# Nanobody variants against a HicA family toxin

The target was a type II toxin-antitoxin system HicA family toxin from Burkholderia cepacia.

Target sequence: MKTKHARTLSAIYTKPTLGGIVFADIEALVVALGGSIHEGAGSRIAFELNGTRRYLHRPHPGKEAKRYQVEDVRDWFNEMGIKP

Starting nanobody, numbered sequentially along the chain: QVQLQESGGGLVQAGGSLRLTCALSERISDNYILGWFRQPPGKEREFVASLALEVGYTHYTDSVKGRFTISRDNAENTLYLQMNSLKTEDTAVYYCAAKRPSRGLGFGEGFYWGQGTQVTVSS

All structures and shifts in binding described here were computed, and none was measured.

## E to D at position 109

The binder's E109, in CDR3, had no steady contact with the target. Shortening it to aspartate probably left the binder holding the target less tightly. D109 made no steady contact either, while the binder's F107 lost its backbone hydrogen bond to target E48 and its contacts with N50 and G51. Any effect was presumably indirect, and the starting design remained the current lead.

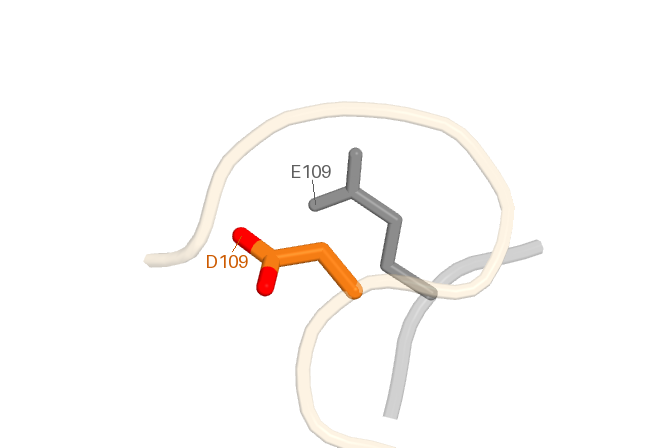
E to D at position 109, with the old side chain gray and the new one orange; target residues, blue in these close-ups, are too distant to appear. The close-ups each come from a single predicted structure, whose polar contacts are dashed; the text counts only contacts that most of the models share.

## E to Q at position 54, Y to R at position 57

In CDR2, E54 lay against target K2 and H5, forming a salt bridge with the first and a hydrogen bond with the second. Y57 rested on target L33 and I82 and hydrogen-bonded to N50. With both replaced, the variant was predicted to be a far looser binder than the current lead. It could not be placed reliably on the target. Lost charge pairing or lost aromatic packing could each have contributed.

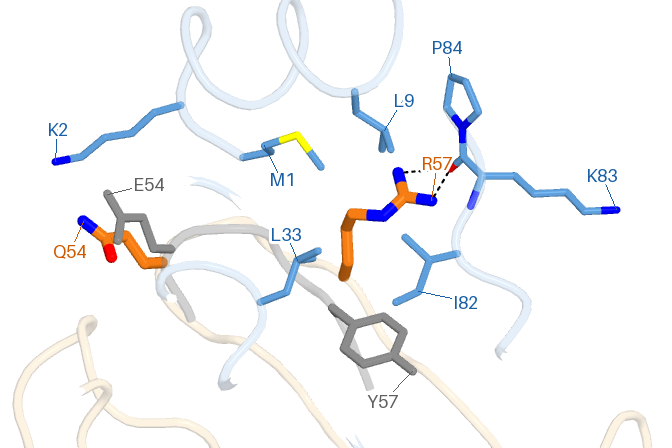
E to Q at position 54 and Y to R at position 57, with target K2, L33 and I82.

## P to A at position 101, S to T at position 102

In CDR3, P101 sat against the target's helical V31, and S102 grazed G35 and S36. These changes yielded a binder predicted to grip more firmly, and it became the current lead. A101 kept the V31 contact and T102 brushed the same residue, although the binder's F107 lost its contacts with target E48, N50 and G51. The loop may have settled more comfortably against the helix, but neither change could be credited separately.

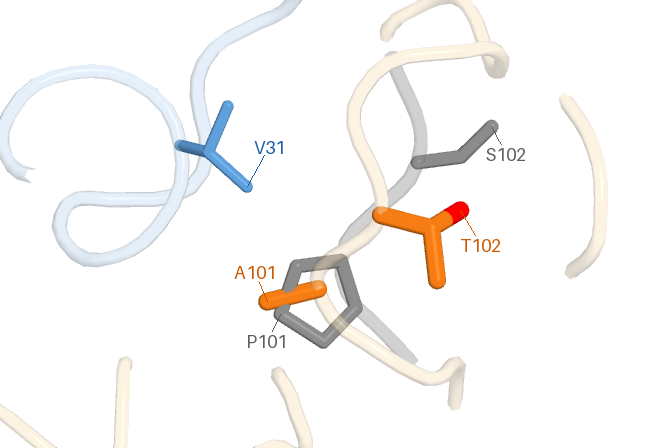
P to A at position 101 and S to T at position 102, with target V31.

## R to F at position 103, G to L at position 106

The lead's R103, in CDR3, formed salt bridges with target E27 and E39 and lay against V31 and I37, close to the like-charged R58. G106 skimmed target S36. Carrying both changes, the variant was probably a much weaker binder. F103 touched target A28, V31 and I37, while L106 found no steady partner. Nonpolar contact apparently could not replace the salt bridges, though the leucine may also have hurt.

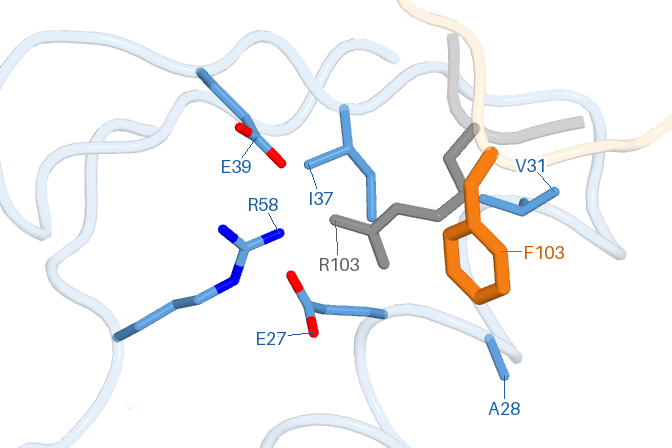
R to F at position 103, with target E27, A28, V31, I37 and E39.

## D to A at position 30, Y to A at position 57, F to Y at position 107

The binder's D30, in CDR1, had no steady partner, Y57 met target L33, I82 and N50, and F107 now only grazed S36 and E48. Once these changes were introduced, the predicted interaction weakened sharply. No dependable complex emerged. Removing the ring at 57 was a plausible cause, since that residue had the most contact to lose.

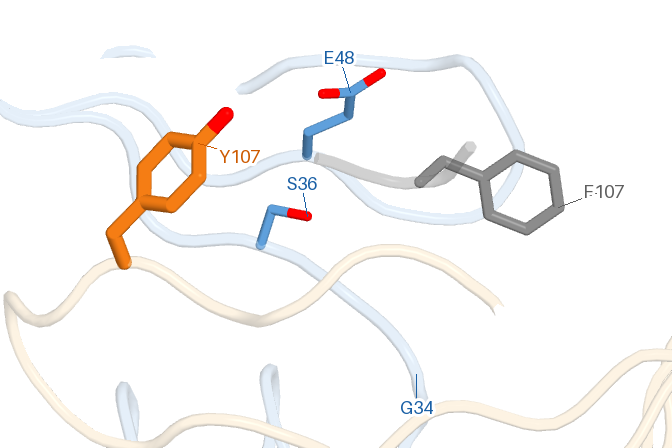
F to Y at position 107, overlaid on the lead's pose, with target G34, S36 and E48.

## E to G at position 54, H to L at position 59

The lead's E54 touched target K2 and H5, with a backbone-to-backbone hydrogen bond to K2 and another hydrogen bond to H5. H59, also in CDR2, leaned on target N50. Here the changes greatly lowered predicted binding, and the binder's position became uncertain. Glycine may have loosened the loop while giving up side-chain contact, and leucine may have suited the polar N50 poorly.

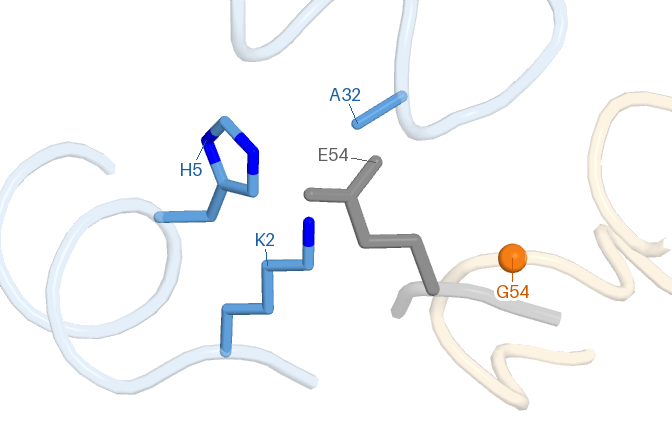
E to G at position 54, with target K2, H5 and A32.

## Y to D at position 57

The binder's Y57 spanned target L33 and I82 and hydrogen-bonded to N50. Aspartate probably left the binder attached far less tightly. No trustworthy binding arrangement was found. A short, charged side chain would be expected to cover these nonpolar residues poorly and to be costly to bury.

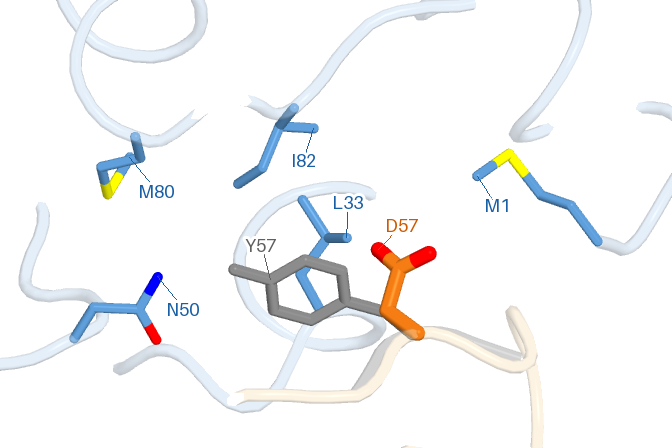
Y to D at position 57, overlaid on the lead's pose, with target L33, N50 and I82.

## Y to H at position 57, R to N at position 103, F to Y at position 107

Binder Y57 contacted target L33, I82 and N50, R103 paired with E27 and E39, and F107 brushed S36 and E48. The resulting variant was modelled as a much looser binder than the current lead, without a reliable placement. Histidine offered a smaller ring and asparagine no charge, so both ends of the interface may have suffered.

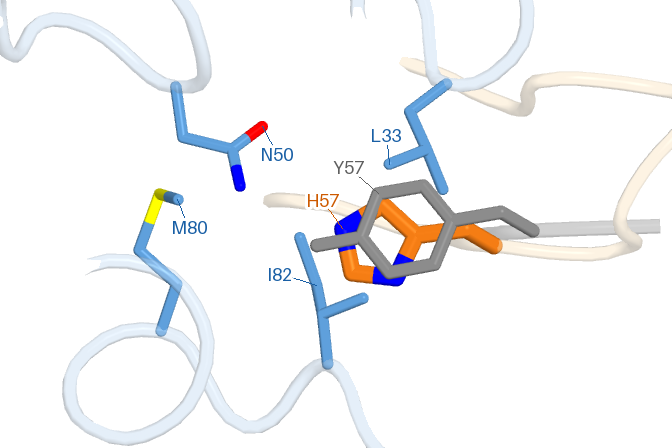
Y to H at position 57, with target L33, N50, M80 and I82.

## R to I at position 103

The binder's R103 combined salt bridges to target E27 and E39 with packing against V31 and I37. Isoleucine yielded a binder predicted to grip less firmly. I103 retained only the V31 contact. This single change suggested that arginine's charge and reach outweighed any repulsion from target R58.

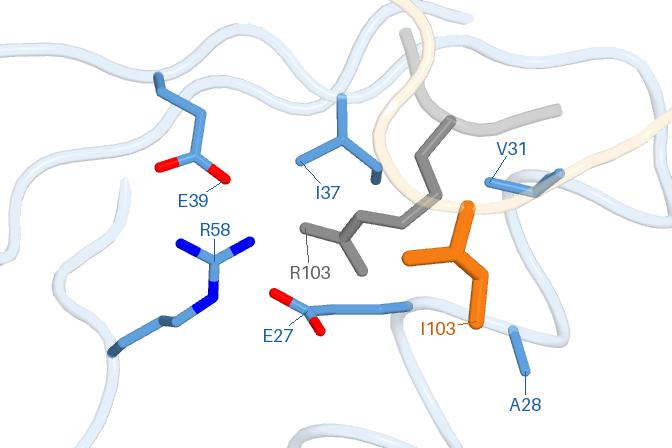
R to I at position 103, with target E27, V31, I37, E39 and R58.

## I to F at position 33, Y to I at position 57, T to F at position 102

In CDR1, I33 lay against target G34. Y57 met target L33, I82 and N50, and T102 lightly touched V31. With these three changes, the variant was probably a far weaker binder, and its docking was unresolved. The new rings may have crowded the interface, while isoleucine could not supply tyrosine's hydrogen bond.

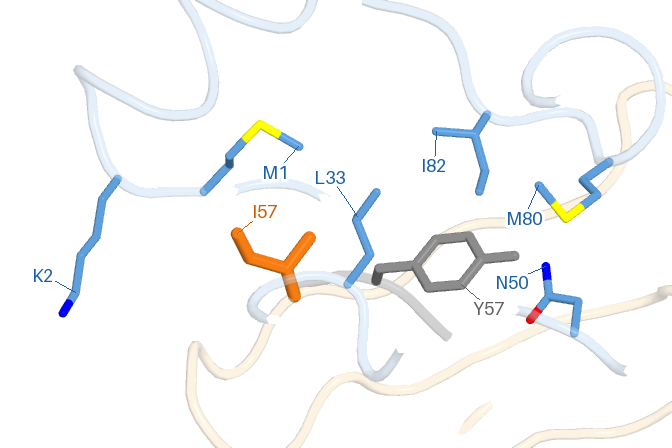
Y to I at position 57, with target L33, N50, M80 and I82.

## A to W at position 52, T to R at position 102, R to L at position 103

In CDR2, A52 sat against target L33. T102 grazed target V31, and R103 paired with E27 and E39. Once the changes were made, the computed interaction weakened greatly, leaving no credible complex. Tryptophan may have been too bulky, and an arginine moved one place along evidently did not rescue the combination.

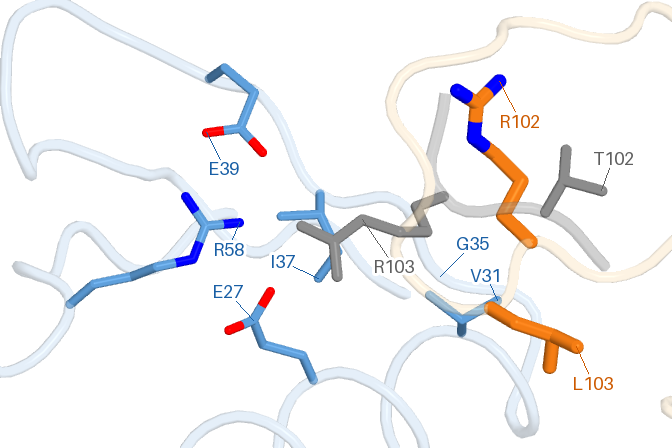
T to R at position 102 and R to L at position 103, overlaid on the lead's pose, with target E27, V31, I37 and E39.

## Y to K at position 57, A to S at position 101, R to S at position 103

Binder Y57 covered target L33 and I82, A101 touched V31, and R103 reached E27 and E39. Here predicted binding fell steeply, and the binder had no well-defined position. Together the changes removed a ring, added polarity beside a valine and took away the salt-bridging charge, any of which could have mattered.

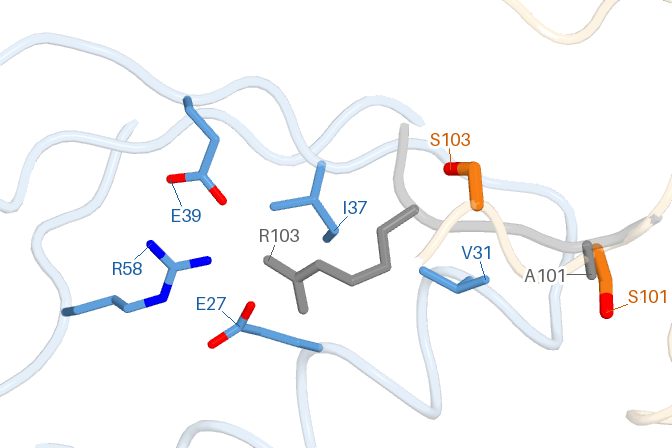
A to S at position 101 and R to S at position 103, overlaid on the lead's pose, with target E27, V31 and E39.

## Y to F at position 57, R to Y at position 103, F to D at position 107

Binder Y57 hydrogen-bonded to target N50, R103 formed salt bridges with E27 and E39, and F107 skimmed S36 and E48. These replacements probably left the binder holding on much less tightly. Its placement was unreliable. Losing the polar links at 57 and 103 was a likely reason, and D107 may also have repelled target E48.

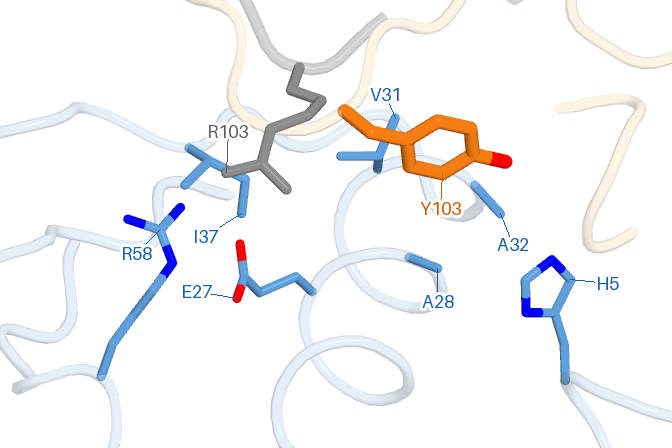
R to Y at position 103, overlaid on the lead's pose, with target E27, V31, I37 and R58.

## A to G at position 52

The binder's A52 rested its methyl group against target L33. The glycine variant was predicted to be a far looser binder than the current lead, with no convincing docked structure. That small side chain probably filled a snug space, steadied CDR2, or both.

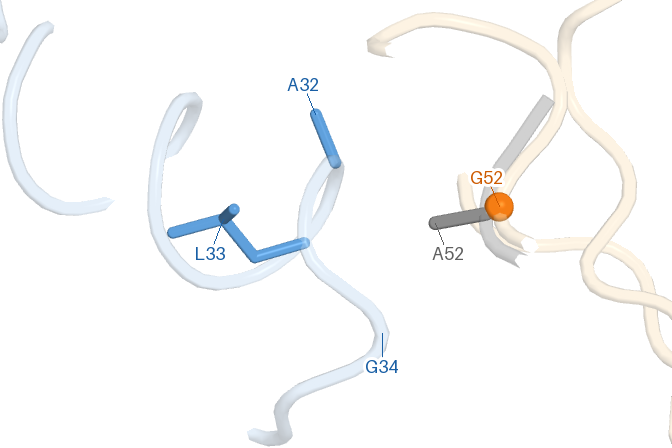
A to G at position 52, overlaid on the lead's pose, with target A32, L33 and G34.

## A to M at position 52, E to P at position 54, Y to W at position 57

Within CDR2, A52 touched target L33, E54 hydrogen-bonded to K2 and H5, and Y57 met L33, I82 and N50. The changes yielded a binder expected to grip much less firmly, and no reliable complex formed. Two larger side chains may have overfilled the space around target L33, and proline lacks a backbone hydrogen-bond donor.

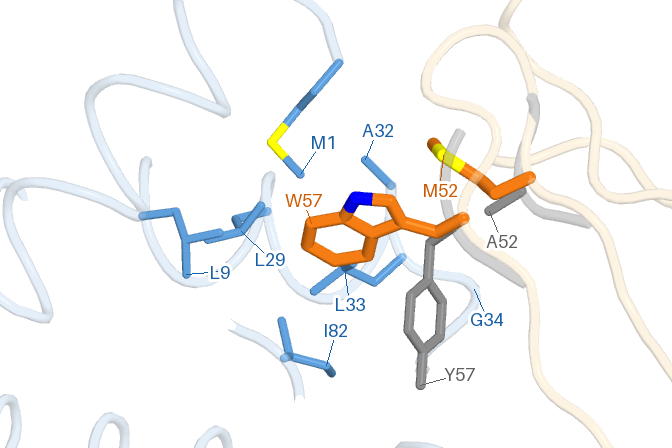
A to M at position 52 and Y to W at position 57, overlaid on the lead's pose, with target L33, G34 and I82.

## R to G at position 103

The binder's R103 lay across target V31 and I37 and paired with E27 and E39. Carrying glycine, the variant was probably a far weaker binder. G103 only grazed target V31, S36 and I37, and the binder's E54 lost its packing against K2. The penalty exceeded that for isoleucine, plausibly because packing disappeared along with the charge.

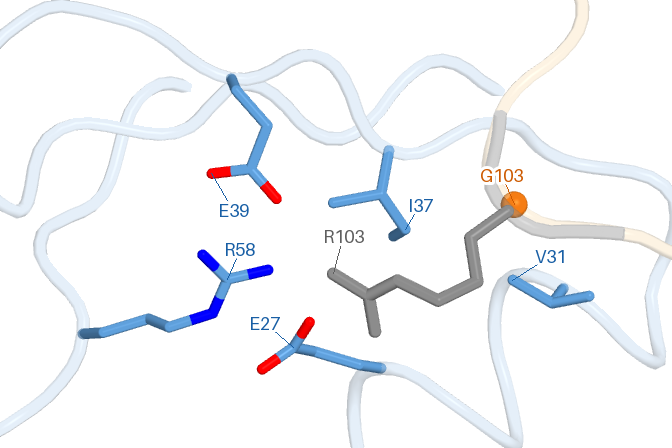
R to G at position 103, with target E27, V31, I37 and E39.

## L to G at position 105

The lead's L105, in CDR3, made only slight contact with S36 on a target strand. Once glycine was introduced, the predicted interaction strengthened, and this variant became the current lead. G105 brushed target S36, H38 and E48. The binder's F107 regained its backbone hydrogen bond to E48 and its contact with N50, and E54 gained contact with target A32. Trading a little-used side chain for flexibility may have let CDR3 fit more closely.

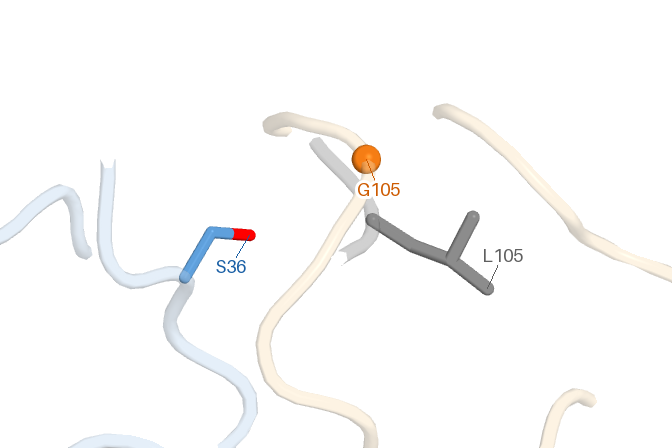
L to G at position 105, with target S36.

## Y to F at position 57

The binder's Y57 set its ring against target L33 and I82 and hydrogen-bonded to N50. Here phenylalanine sharply lowered predicted binding. The complex could not be modelled with confidence. Since only the hydroxyl was removed, the bond to N50 was probably important, and a ring alone seemed insufficient.

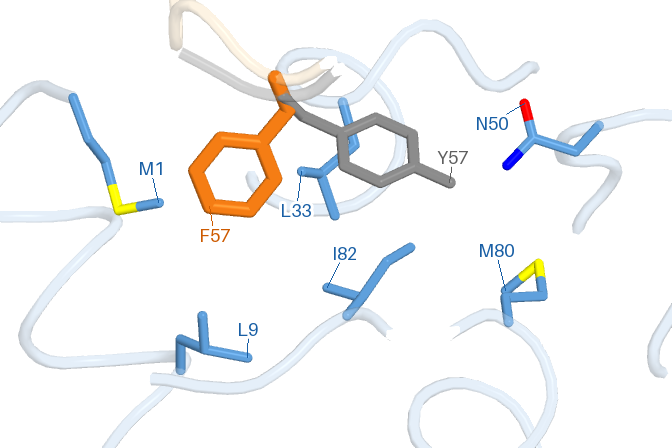
Y to F at position 57, with target L33, N50 and I82.

## K to R at position 99, G to D at position 104, E to D at position 109

In CDR3, K99 grazed target G34, G104 made a backbone hydrogen bond to S36, and E109 had no steady partner. These changes probably left the binder holding the target more tightly, and all three were kept. R99 hydrogen-bonded to the backbone of target G34, D104 merely brushed S36, and D109 remained out of contact. The binder's F107 again lost its links to target E48, N50 and G51.

The new arginine bond was a plausible source of the gain, but it was not tested separately. D109 had been unfavorable alone in the starting design, so it was either offset or better tolerated here.

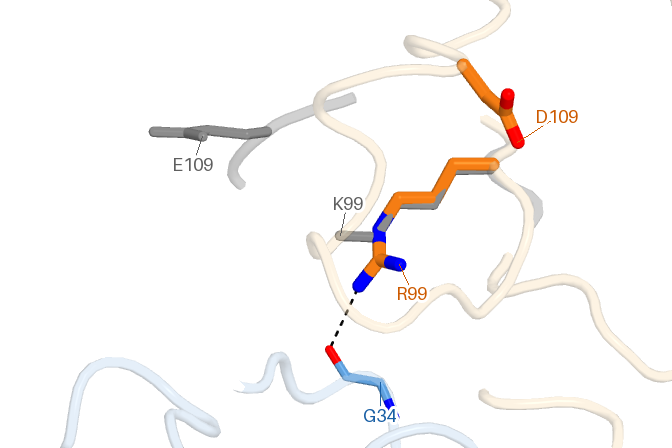
K to R at position 99 and E to D at position 109, with target G34.

## The final design and the target's preferences

The last variant was the best overall, with a confidently modelled interface and much stronger predicted binding than the start. It carried R99, A101, T102, D104, G105 and D109, all in CDR3.

Final sequence: QVQLQESGGGLVQAGGSLRLTCALSERISDNYILGWFRQPPGKEREFVASLALEVGYTHYTDSVKGRFTISRDNAENTLYLQMNSLKTEDTAVYYCAARRATRDGGFGDGFYWGQGTQVTVSS

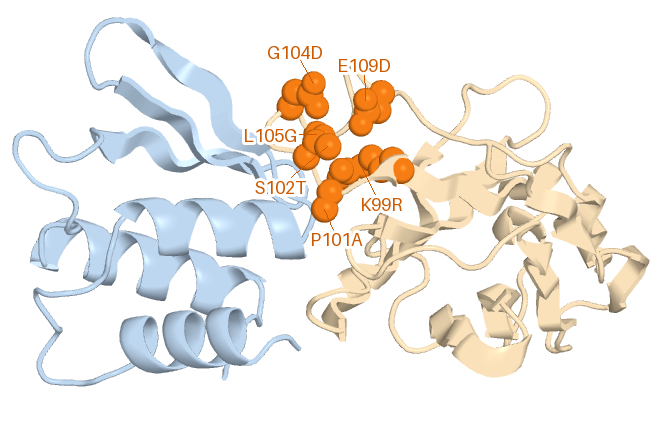
The final complex, with the target pale blue, the binder pale orange and side chains that differ from the start as orange spheres.

The predictions favored keeping CDR2 intact. Binder position 57 called for tyrosine, with a ring for target L33 and I82 and a hydroxyl for N50. Position 52 suited a small alanine against target L33. E54 supplied a salt bridge to target K2 and hydrogen bonds to K2 and H5, though it was never changed alone. The binder's V55 covered target M1, H5, A32 and L33, its H59 met N50, and its I33 in CDR1 met G34, but their individual importance was untested.

In CDR3, the predictions favored arginine at 103, long enough to lie along target I37 and charged to pair with E27 and E39. Glycine was preferred to leucine at 105. Alanine at 101 against target V31 and arginine at 99 against the G34 backbone both belonged to favorable combinations. The contacts of binder F107 appeared dispensable, since two improved variants lost them.

The predictions argued against replacing the binder's Y57, even with phenylalanine, removing the charge at 103, or trimming A52 to glycine. Bulky residues at 52 or 102 were also suspect, although they were only tried alongside other changes.